The target is a TubC N-terminal docking domain-containing protein from a Bacillota bacterium, and the sequence shown may be just one domain. The site is mostly helical, mixing hydrophobic patches with charged side chains beside a loop.

Target sequence: MVQLNAEDIIRGLKRLKSLAKQDILISSRAPDPELWLKTATARKEKYEALITLVEEHGVQRAYQIALDDYASLVALVPPDSDGSLTYAKGEEQALEIFFKTLGLNGDTLQDARSNRVEVGGA

Starting binder, a 119-residue nanobody: QVKLQESGGGLVQPGESLTLSCAVSVRDLKINNMGWYRQAPGKQREMVASINYYGFTNYLDSVKGRFTVSRDNTKNTVKLQMNSLKPEDTAIYYCNALIREGTHYYDYWGQGTQVTVSS

Predicted structure:
Amino acid sequence: MVQLNAEDIIRGLKRLKSLAKQDILISSRAPDPELWLKTATARKEKYEALITLVEEHGVQRAYQIALDDYASLVALVPPDSDGSLTYAKGEEQALEIFFKTLGLNGDTLQDARSNRVEVGGA
Amino acid sequence: QVKLQESGGGLVQPGESLTLSCAVSVRDLKINNMGWYRQAPGKQREMVASINYYGFTNYLDSVKGRFTVSRDNTKNTVKLQMNSLKPEDTAIYYCNALIREGTHYYDYWGQGTQVTVSS
């Protein structure tokens, strides 16, 4: 388990949220403004959710939920997905950046991906 | 209003099996995580098994290989198949649902169902 306290994690998440907000503000000048806006918005919203998750449920639970969400997104978003999956790509980017700032290695992310089972229903 | 109803607890002998089931009544919300916690007398509540919307699972180390969690996203039910039960598994088992609304995650809990494994 990563040995970071909640204050340090929230501070890092706030910085990442701030960068995503800047990307939103400049998105109209990007080569593909709709793509930039949607992915930057998804990243901002994911960082907001992670801050709240840490504040309300603690670091250990927040970390595990984020890891499971990341594994789910990577498994569901193919590399050449159409624009309808652009928001999910933004969420995936946010989680990748977050885990890299925590120093997580690829073995940890690989282990999370291997825990999937089939679910019933649609 | 989110309501959770557990079933399937009971008294069994060591080595026997039980299946716990929990139905979650919720309108038009995706349930991010479902799972089972347990609390034995004099001990803290601990996570036993969890499963997210897409089927990613986590287990308490002492139950791996014996317990299997599953969920049905159409019925919003979660089940815990408990095999090779031991006296150490005796506890009240609580169903849990974690629902994300916007940026907030809300925990919902069942009333608990007793599992007793007599020695």

All structures here, and all verdicts on whether binding rises, falls or holds, are computed rather than measured. Numbering is sequential along each chain, with no antibody scheme.

Initially, the binder's CDR2 lies against target Gln64, Asp68, Ala71, Ser72 and Leu76 and follows the target loop around Val117, with framework contacts farther along. CDR3 meets target residues from Lys46 to Ile65. Each candidate is made from and compared with the reference, the best design so far.

## Candidate 1

Does Asn33Lys + Arg100Tyr make a worse binder than the starting design?

Result: Yes, predicted binding is far worse. Binder Asn33 in CDR1 only grazes target Asp68, and binder Arg100 in CDR3 sits near the similarly charged target Lys46. Removing that repulsion looks helpful, yet the variant cannot be placed confidently on the target. The contacts do not explain the loss, and neither mutation can be blamed alone.

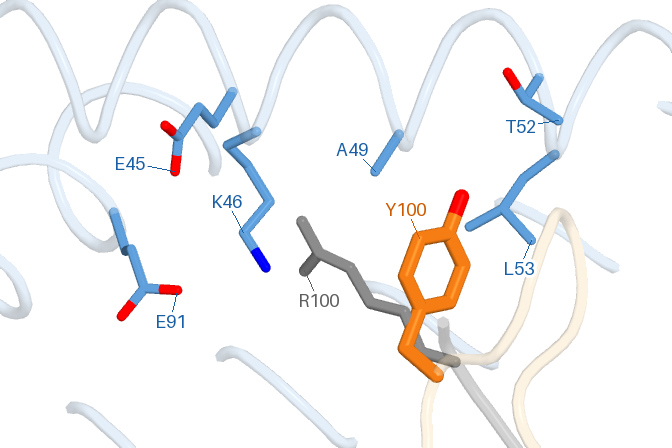
Arg100Tyr near target Lys46, Ala49 and Glu91, with the old side chain gray, the new one orange and target residues blue. Dashes in these pictures mark polar contacts in a single prediction; a bond that most other predictions lack is treated as absent in the text.

## Candidate 2

Suppose Asp107Tyr is introduced. What happens to binding?

Result: It is predicted to weaken sharply. Binder Asp107 in CDR3 forms a salt bridge with target Arg61 and a hydrogen bond with target His57. Tyrosine is bulkier and uncharged, which probably explains why no reliable binding arrangement emerges.

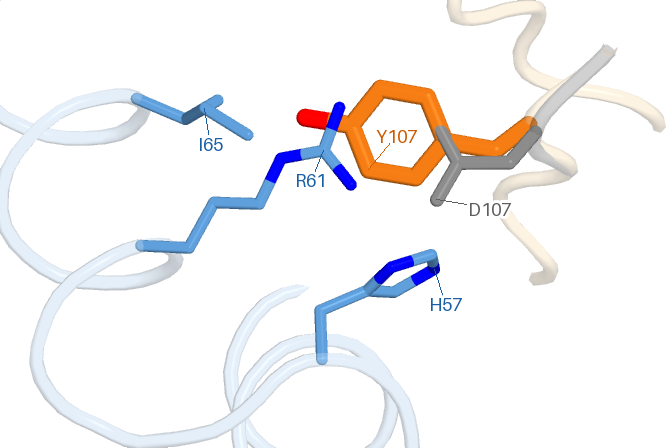
Asp107Tyr overlaid on the earlier design's pose, with target His57, Arg61 and Ile65.

## Candidate 3

Does Gly55Ala + Arg100Lys improve binding?

Result: No, computed binding is worse, and the starting design remains the reference. Binder Gly55 in CDR2 shares a backbone hydrogen bond with target Val117. Alanine may restrict that backbone, while lysine keeps a positive charge at a position near target Lys46. The variant's placement is uncertain, and the two effects cannot be separated.

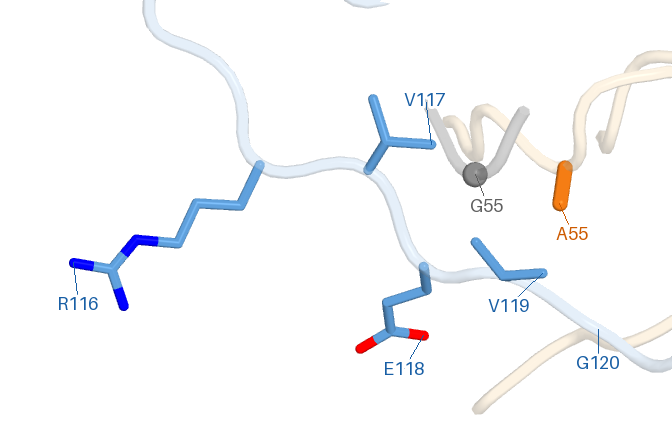
Gly55Ala beside target residues Arg116 to Gly120.

## Candidate 4

Is the binder worse than the reference after Tyr105Phe?

Result: No, it is predicted to bind better and becomes the reference. Binder Tyr105 in CDR3 rests against target Leu53 and His57. Phenylalanine instead contacts target Ala49, Thr52 and Leu53, and its backbone hydrogen-bonds to target Glu56 as well as His57. A ring without a hydroxyl plausibly suits this largely nonpolar patch.

The binder also shifts. Its Asn52 gains a hydrogen bond to the backbone of target Asp68, while its Tyr54, Gly55 and Phe56 lose contacts with target Arg116, Val117 and Ser72, respectively.

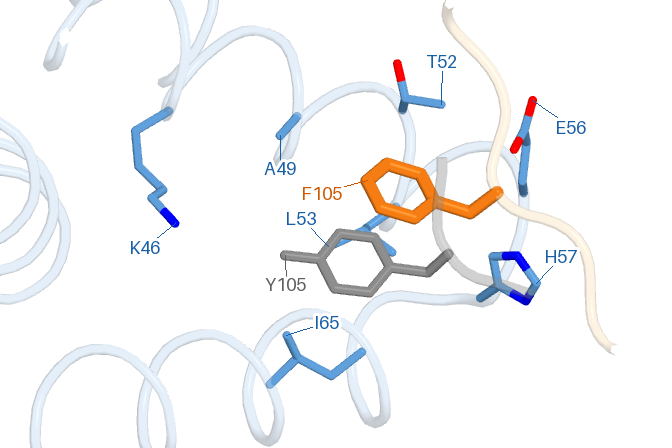
Tyr105Phe with target Ala49, Thr52, Leu53, Glu56 and His57.

## Candidate 5

What happens if Tyr53Arg + Phe56Tyr is introduced into CDR2?

Result: Modelled binding improves, and both mutations are kept. Binder Tyr53 has no consistent partner, whereas arginine forms a salt bridge with target Glu91, despite lying near target Lys46. Either ring at binder position 56 rests on target Asp68 and Ala71. Binder Tyr54 also gains packing against target Asp69 and Leu73 and a hydrogen bond to target Glu91. The new charge pair may contribute, but neither mutation is tested alone.

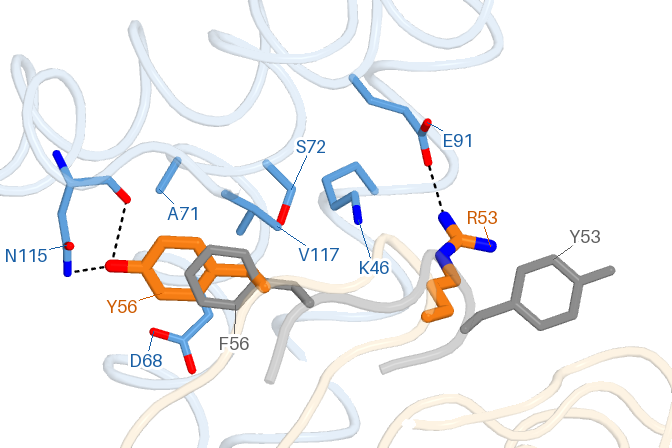
Tyr53Arg + Phe56Tyr with target Lys46, Asp68, Ala71 and Glu91.

## Candidate 6

Does Tyr54Phe make the nanobody bind better?

Result: No, predicted binding stays about the same, so the reference stands. Binder Tyr54 touches target Asp69, Ser72 and Leu73 and hydrogen-bonds to target Glu91. Phenylalanine gives up that bond and lies against target Ser72 and Leu76, perhaps an even trade of polar for hydrophobic contact.

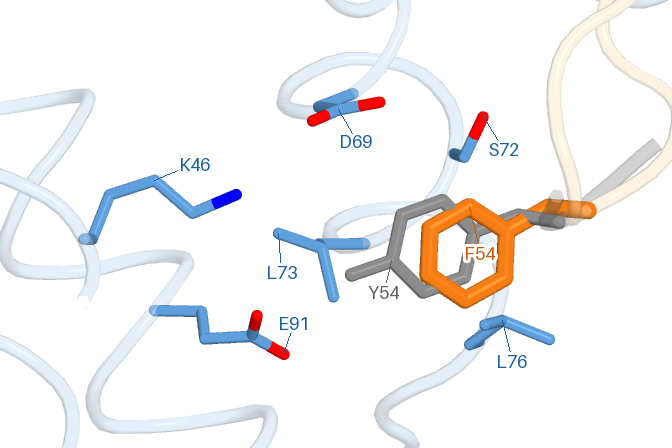
Tyr54Phe with target Asp69, Ser72, Leu73, Leu76 and Glu91.

## Candidate 7

Does Asn32Ile + Tyr54Phe leave the binder worse than the reference?

Result: No, computed binding is better, and this becomes the reference. Binder Phe54 covers target Ser72, Leu73 and Leu76. Target Asp69 gains a salt bridge with binder Arg53 and loses a hydrogen bond with binder Asn52. Since Tyr54Phe alone changes little, Asn32Ile appears to make the difference, at least alongside it. This CDR1 position goes from no stable contact to merely brushing target Ile65, so its effect may be indirect.

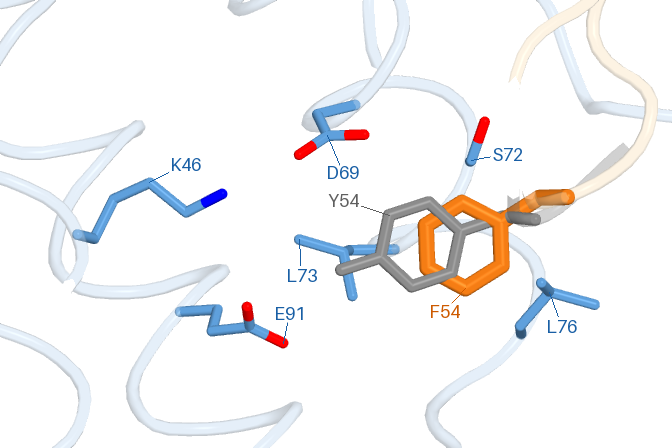
Tyr54Phe among target Asp69, Ser72, Leu73 and Leu76.

## Candidate 8

Suppose the binder acquires Leu98Pro. How does binding respond?

Result: It is expected to fall steeply. Binder Leu98 in CDR3 nestles against target His57 and Arg61, and the proline variant has no dependable placement. Proline shortens the side chain's reach and constrains the backbone, either of which could disrupt this contact.

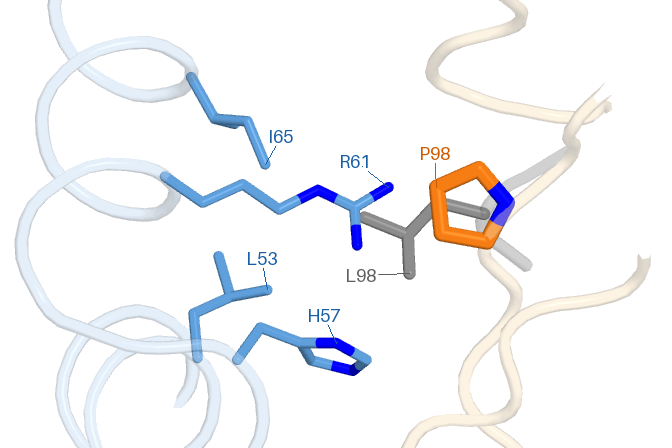
Leu98Pro overlaid on the earlier design's pose, with target Leu53, His57, Arg61 and Ile65.

## Candidate 9

Does Phe54Tyr + Asn58Arg strengthen binding?

Result: No, the prediction is about the same, and neither mutation is kept. Binder Asn58 in CDR2 hydrogen-bonds to target Asp68. Arginine makes that a salt bridge and adds packing and a hydrogen bond with target Gln64. Binder Tyr54 keeps the ring's contacts, but binder Arg53 loses its bridge to target Asp69. Gains and losses may cancel.

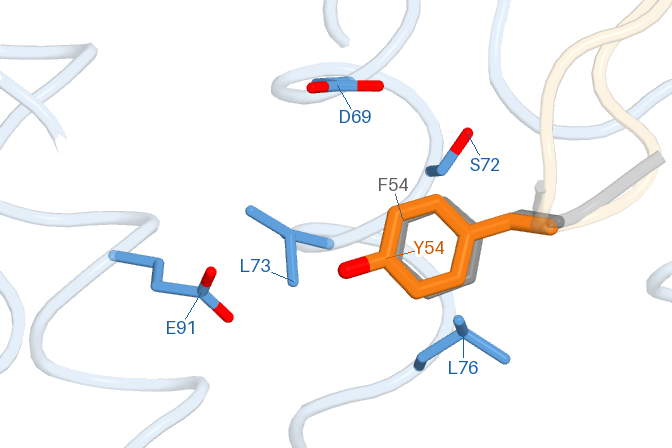
Phe54Tyr with target Asp69, Ser72, Leu73 and Leu76.

## Candidate 10

Is the binder worse after Arg53Tyr + Leu98Val?

Result: Yes, modelled binding is much worse, with no trustworthy complex. Tyrosine cannot replace the salt bridges from binder Arg53 to target Asp69 and Glu91, and valine may be too short to pack against target His57 and Arg61. Either mutation, or both, could be responsible.

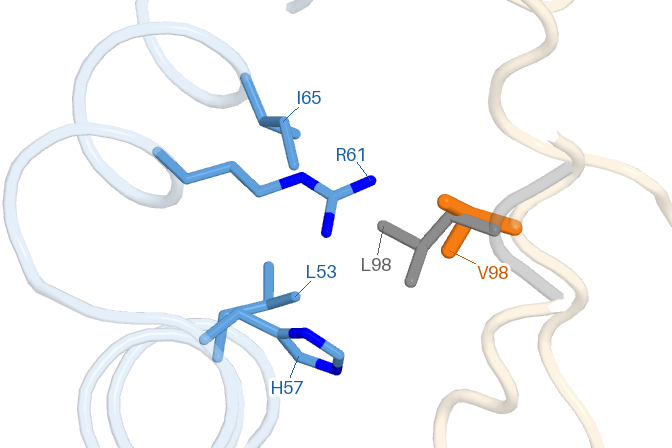
Leu98Val overlaid on the earlier design's pose, with target Leu53, His57, Arg61 and Ile65.

## Candidate 11

What happens to binding with Phe54Tyr + Phe105Tyr?

Result: It is predicted to weaken. Binder position 54 keeps its packing against target Ser72 but loses Leu73 and Leu76, and binder position 105 loses target Ala49. Binder Arg53 also gives up target Asp69, although binder Tyr56 gains a hydrogen bond to target Asn115. Poorer hydrophobic packing is a plausible cause. Earlier comparisons suggest that the hydroxyl costs more at 105 than at 54.

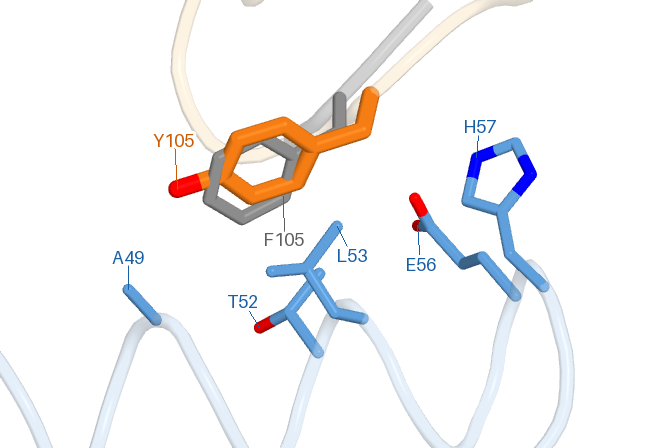
Phe105Tyr with target Ala49, Thr52, Leu53, Glu56 and His57.

## Candidate 12

Does Gly55Ser improve binding?

Result: No, computed binding is essentially unchanged, and glycine stays. In the current reference, binder Gly55 only skims target Val117, and serine finds no lasting partner. There seems to be little contact here to lose.

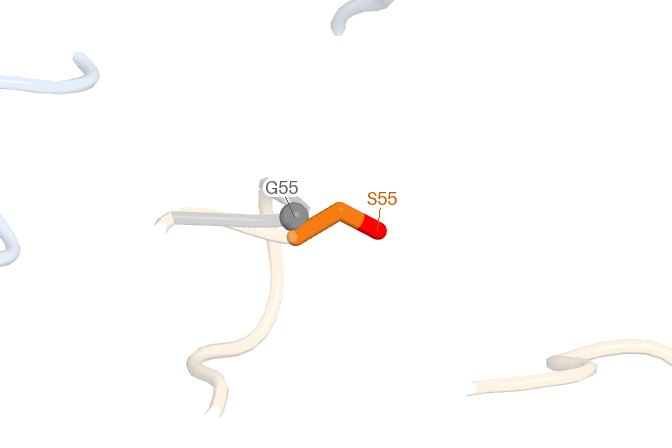
Gly55Ser, with no target residue close enough to be drawn.

## Candidate 13

Is a binder carrying Phe105Met worse than the reference?

Result: Yes, it is predicted to bind far worse and cannot be positioned reliably. Methionine is hydrophobic but flexible, and lacks the flat ring that binder Phe105 lays against target Ala49, Thr52 and Leu53. Shape therefore seems to matter alongside hydrophobicity.

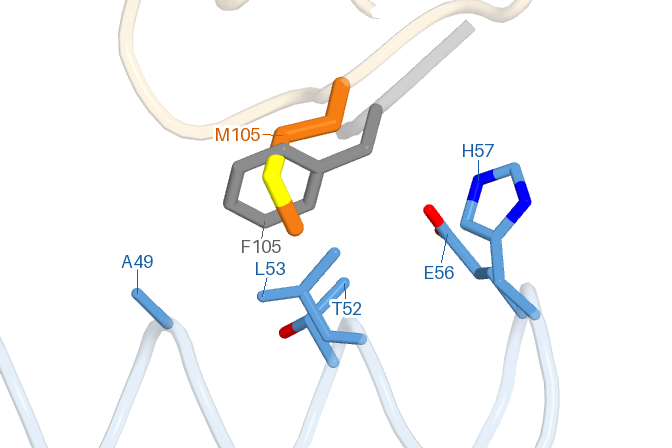
Phe105Met overlaid on the earlier design's pose, with target Ala49, Thr52 and Leu53.

## Candidate 14

Suppose Tyr56Arg is introduced. What becomes of binding?

Result: Little change is predicted, and tyrosine stays. Binder Arg56 retains packing against target Asp68 and Ala71 and adds a salt bridge to that aspartate. It also touches target Asn115 and Arg116, hydrogen-bonding to their backbone. The cost of ordering a flexible, charged side chain and stripping away its water may offset these additions.

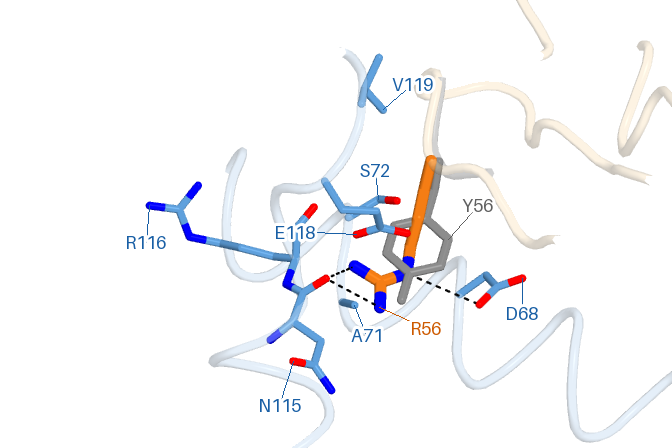
Tyr56Arg with target Asp68, Ala71, Asn115 and Arg116.

## Candidate 15

Does Arg53Lys + Asn96Arg give better binding?

Result: No, modelled binding is far worse, and the binder's placement is unresolved. Lysine keeps the charge of binder Arg53 but may not span target Asp69 and Glu91. Binder Asn96 in CDR3 lightly touches target Arg61, so arginine there could bring crowding and repulsion. Neither effect is isolated.

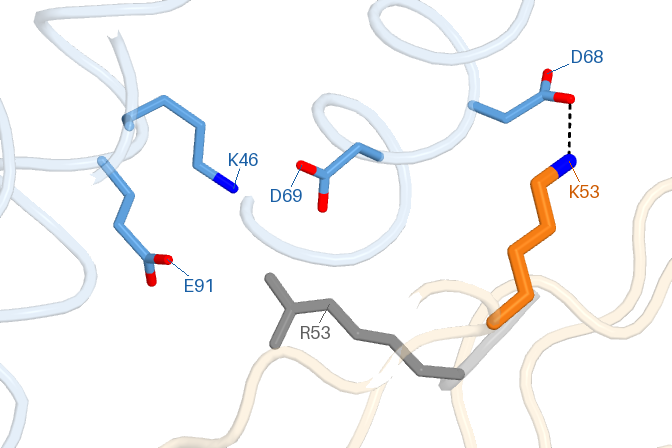
Arg53Lys with target Lys46, Asp68, Asp69 and Glu91.

## Candidate 16

Is the binder worse than the reference after Tyr56Gly + Phe105Asn?

Result: Yes, predicted binding drops greatly, with no convincing bound structure. Glycine removes the binder ring lying on target Asp68 and Ala71, while small, polar asparagine replaces the ring on target Ala49, Thr52 and Leu53. Lost packing is the likely cause, though each mutation's share is unknown.

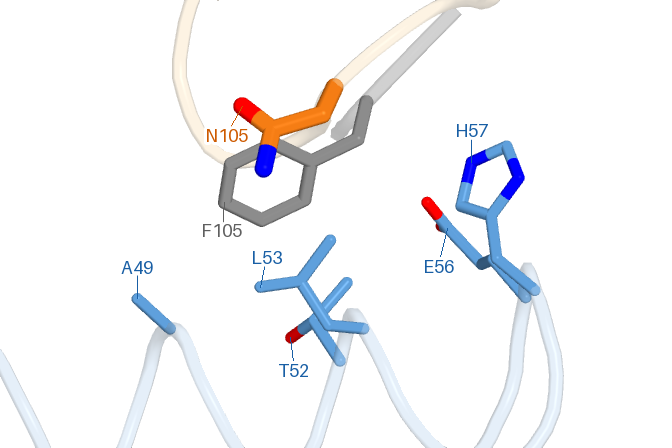
Phe105Asn overlaid on the earlier design's pose, with target Ala49, Thr52 and Leu53.

## What the predictions favor

The best design is candidate 7, carrying Asn32Ile + Tyr53Arg + Tyr54Phe + Phe56Tyr + Tyr105Phe. It is predicted to bind far better than the start, with moderate confidence in its modelled interface.

Final sequence: QVKLQESGGGLVQPGESLTLSCAVSVRDLKIINMGWYRQAPGKQREMVASINRFGYTNYLDSVKGRFTVSRDNTKNTVKLQMNSLKPEDTAIYYCNALIREGTHFYDYWGQGTQVTVSS

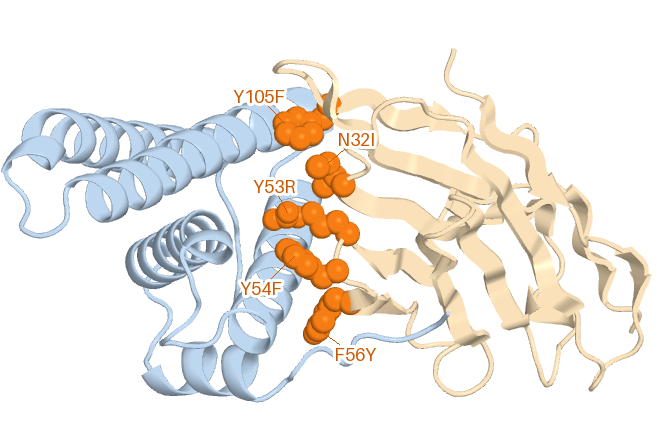
The whole final complex, with the target pale blue, the binder pale orange and side chains that differ from the start as orange spheres.

In the binder's CDR3, the predictions favor phenylalanine at 105 on the target's Ala49, Thr52 and Leu53 patch, with leucine at 98 and aspartate at 107 against target His57 and Arg61. Binder His104, never varied, hydrogen-bonds to target Glu56.

In CDR2, they favor arginine at 53 between target Asp69 and Glu91, and an aromatic ring at 54 over target Ser72, Leu73 and Leu76, accompanied by isoleucine at 32 in CDR1. Binder Asn52 and Asn58 supply hydrogen bonds around target Asp68. The binder tolerates serine at 55 and arginine at 56, though extra polar contacts need not improve predicted binding.

The predictions argue against losing the binder's ring at 105, putting proline at 98 or replacing the acid at 107 with tyrosine. Less certainly, because the evidence comes from paired mutations, they also discourage replacing binder Arg53, shortening binder Leu98 or placing arginine at binder position 96, beside target Arg61.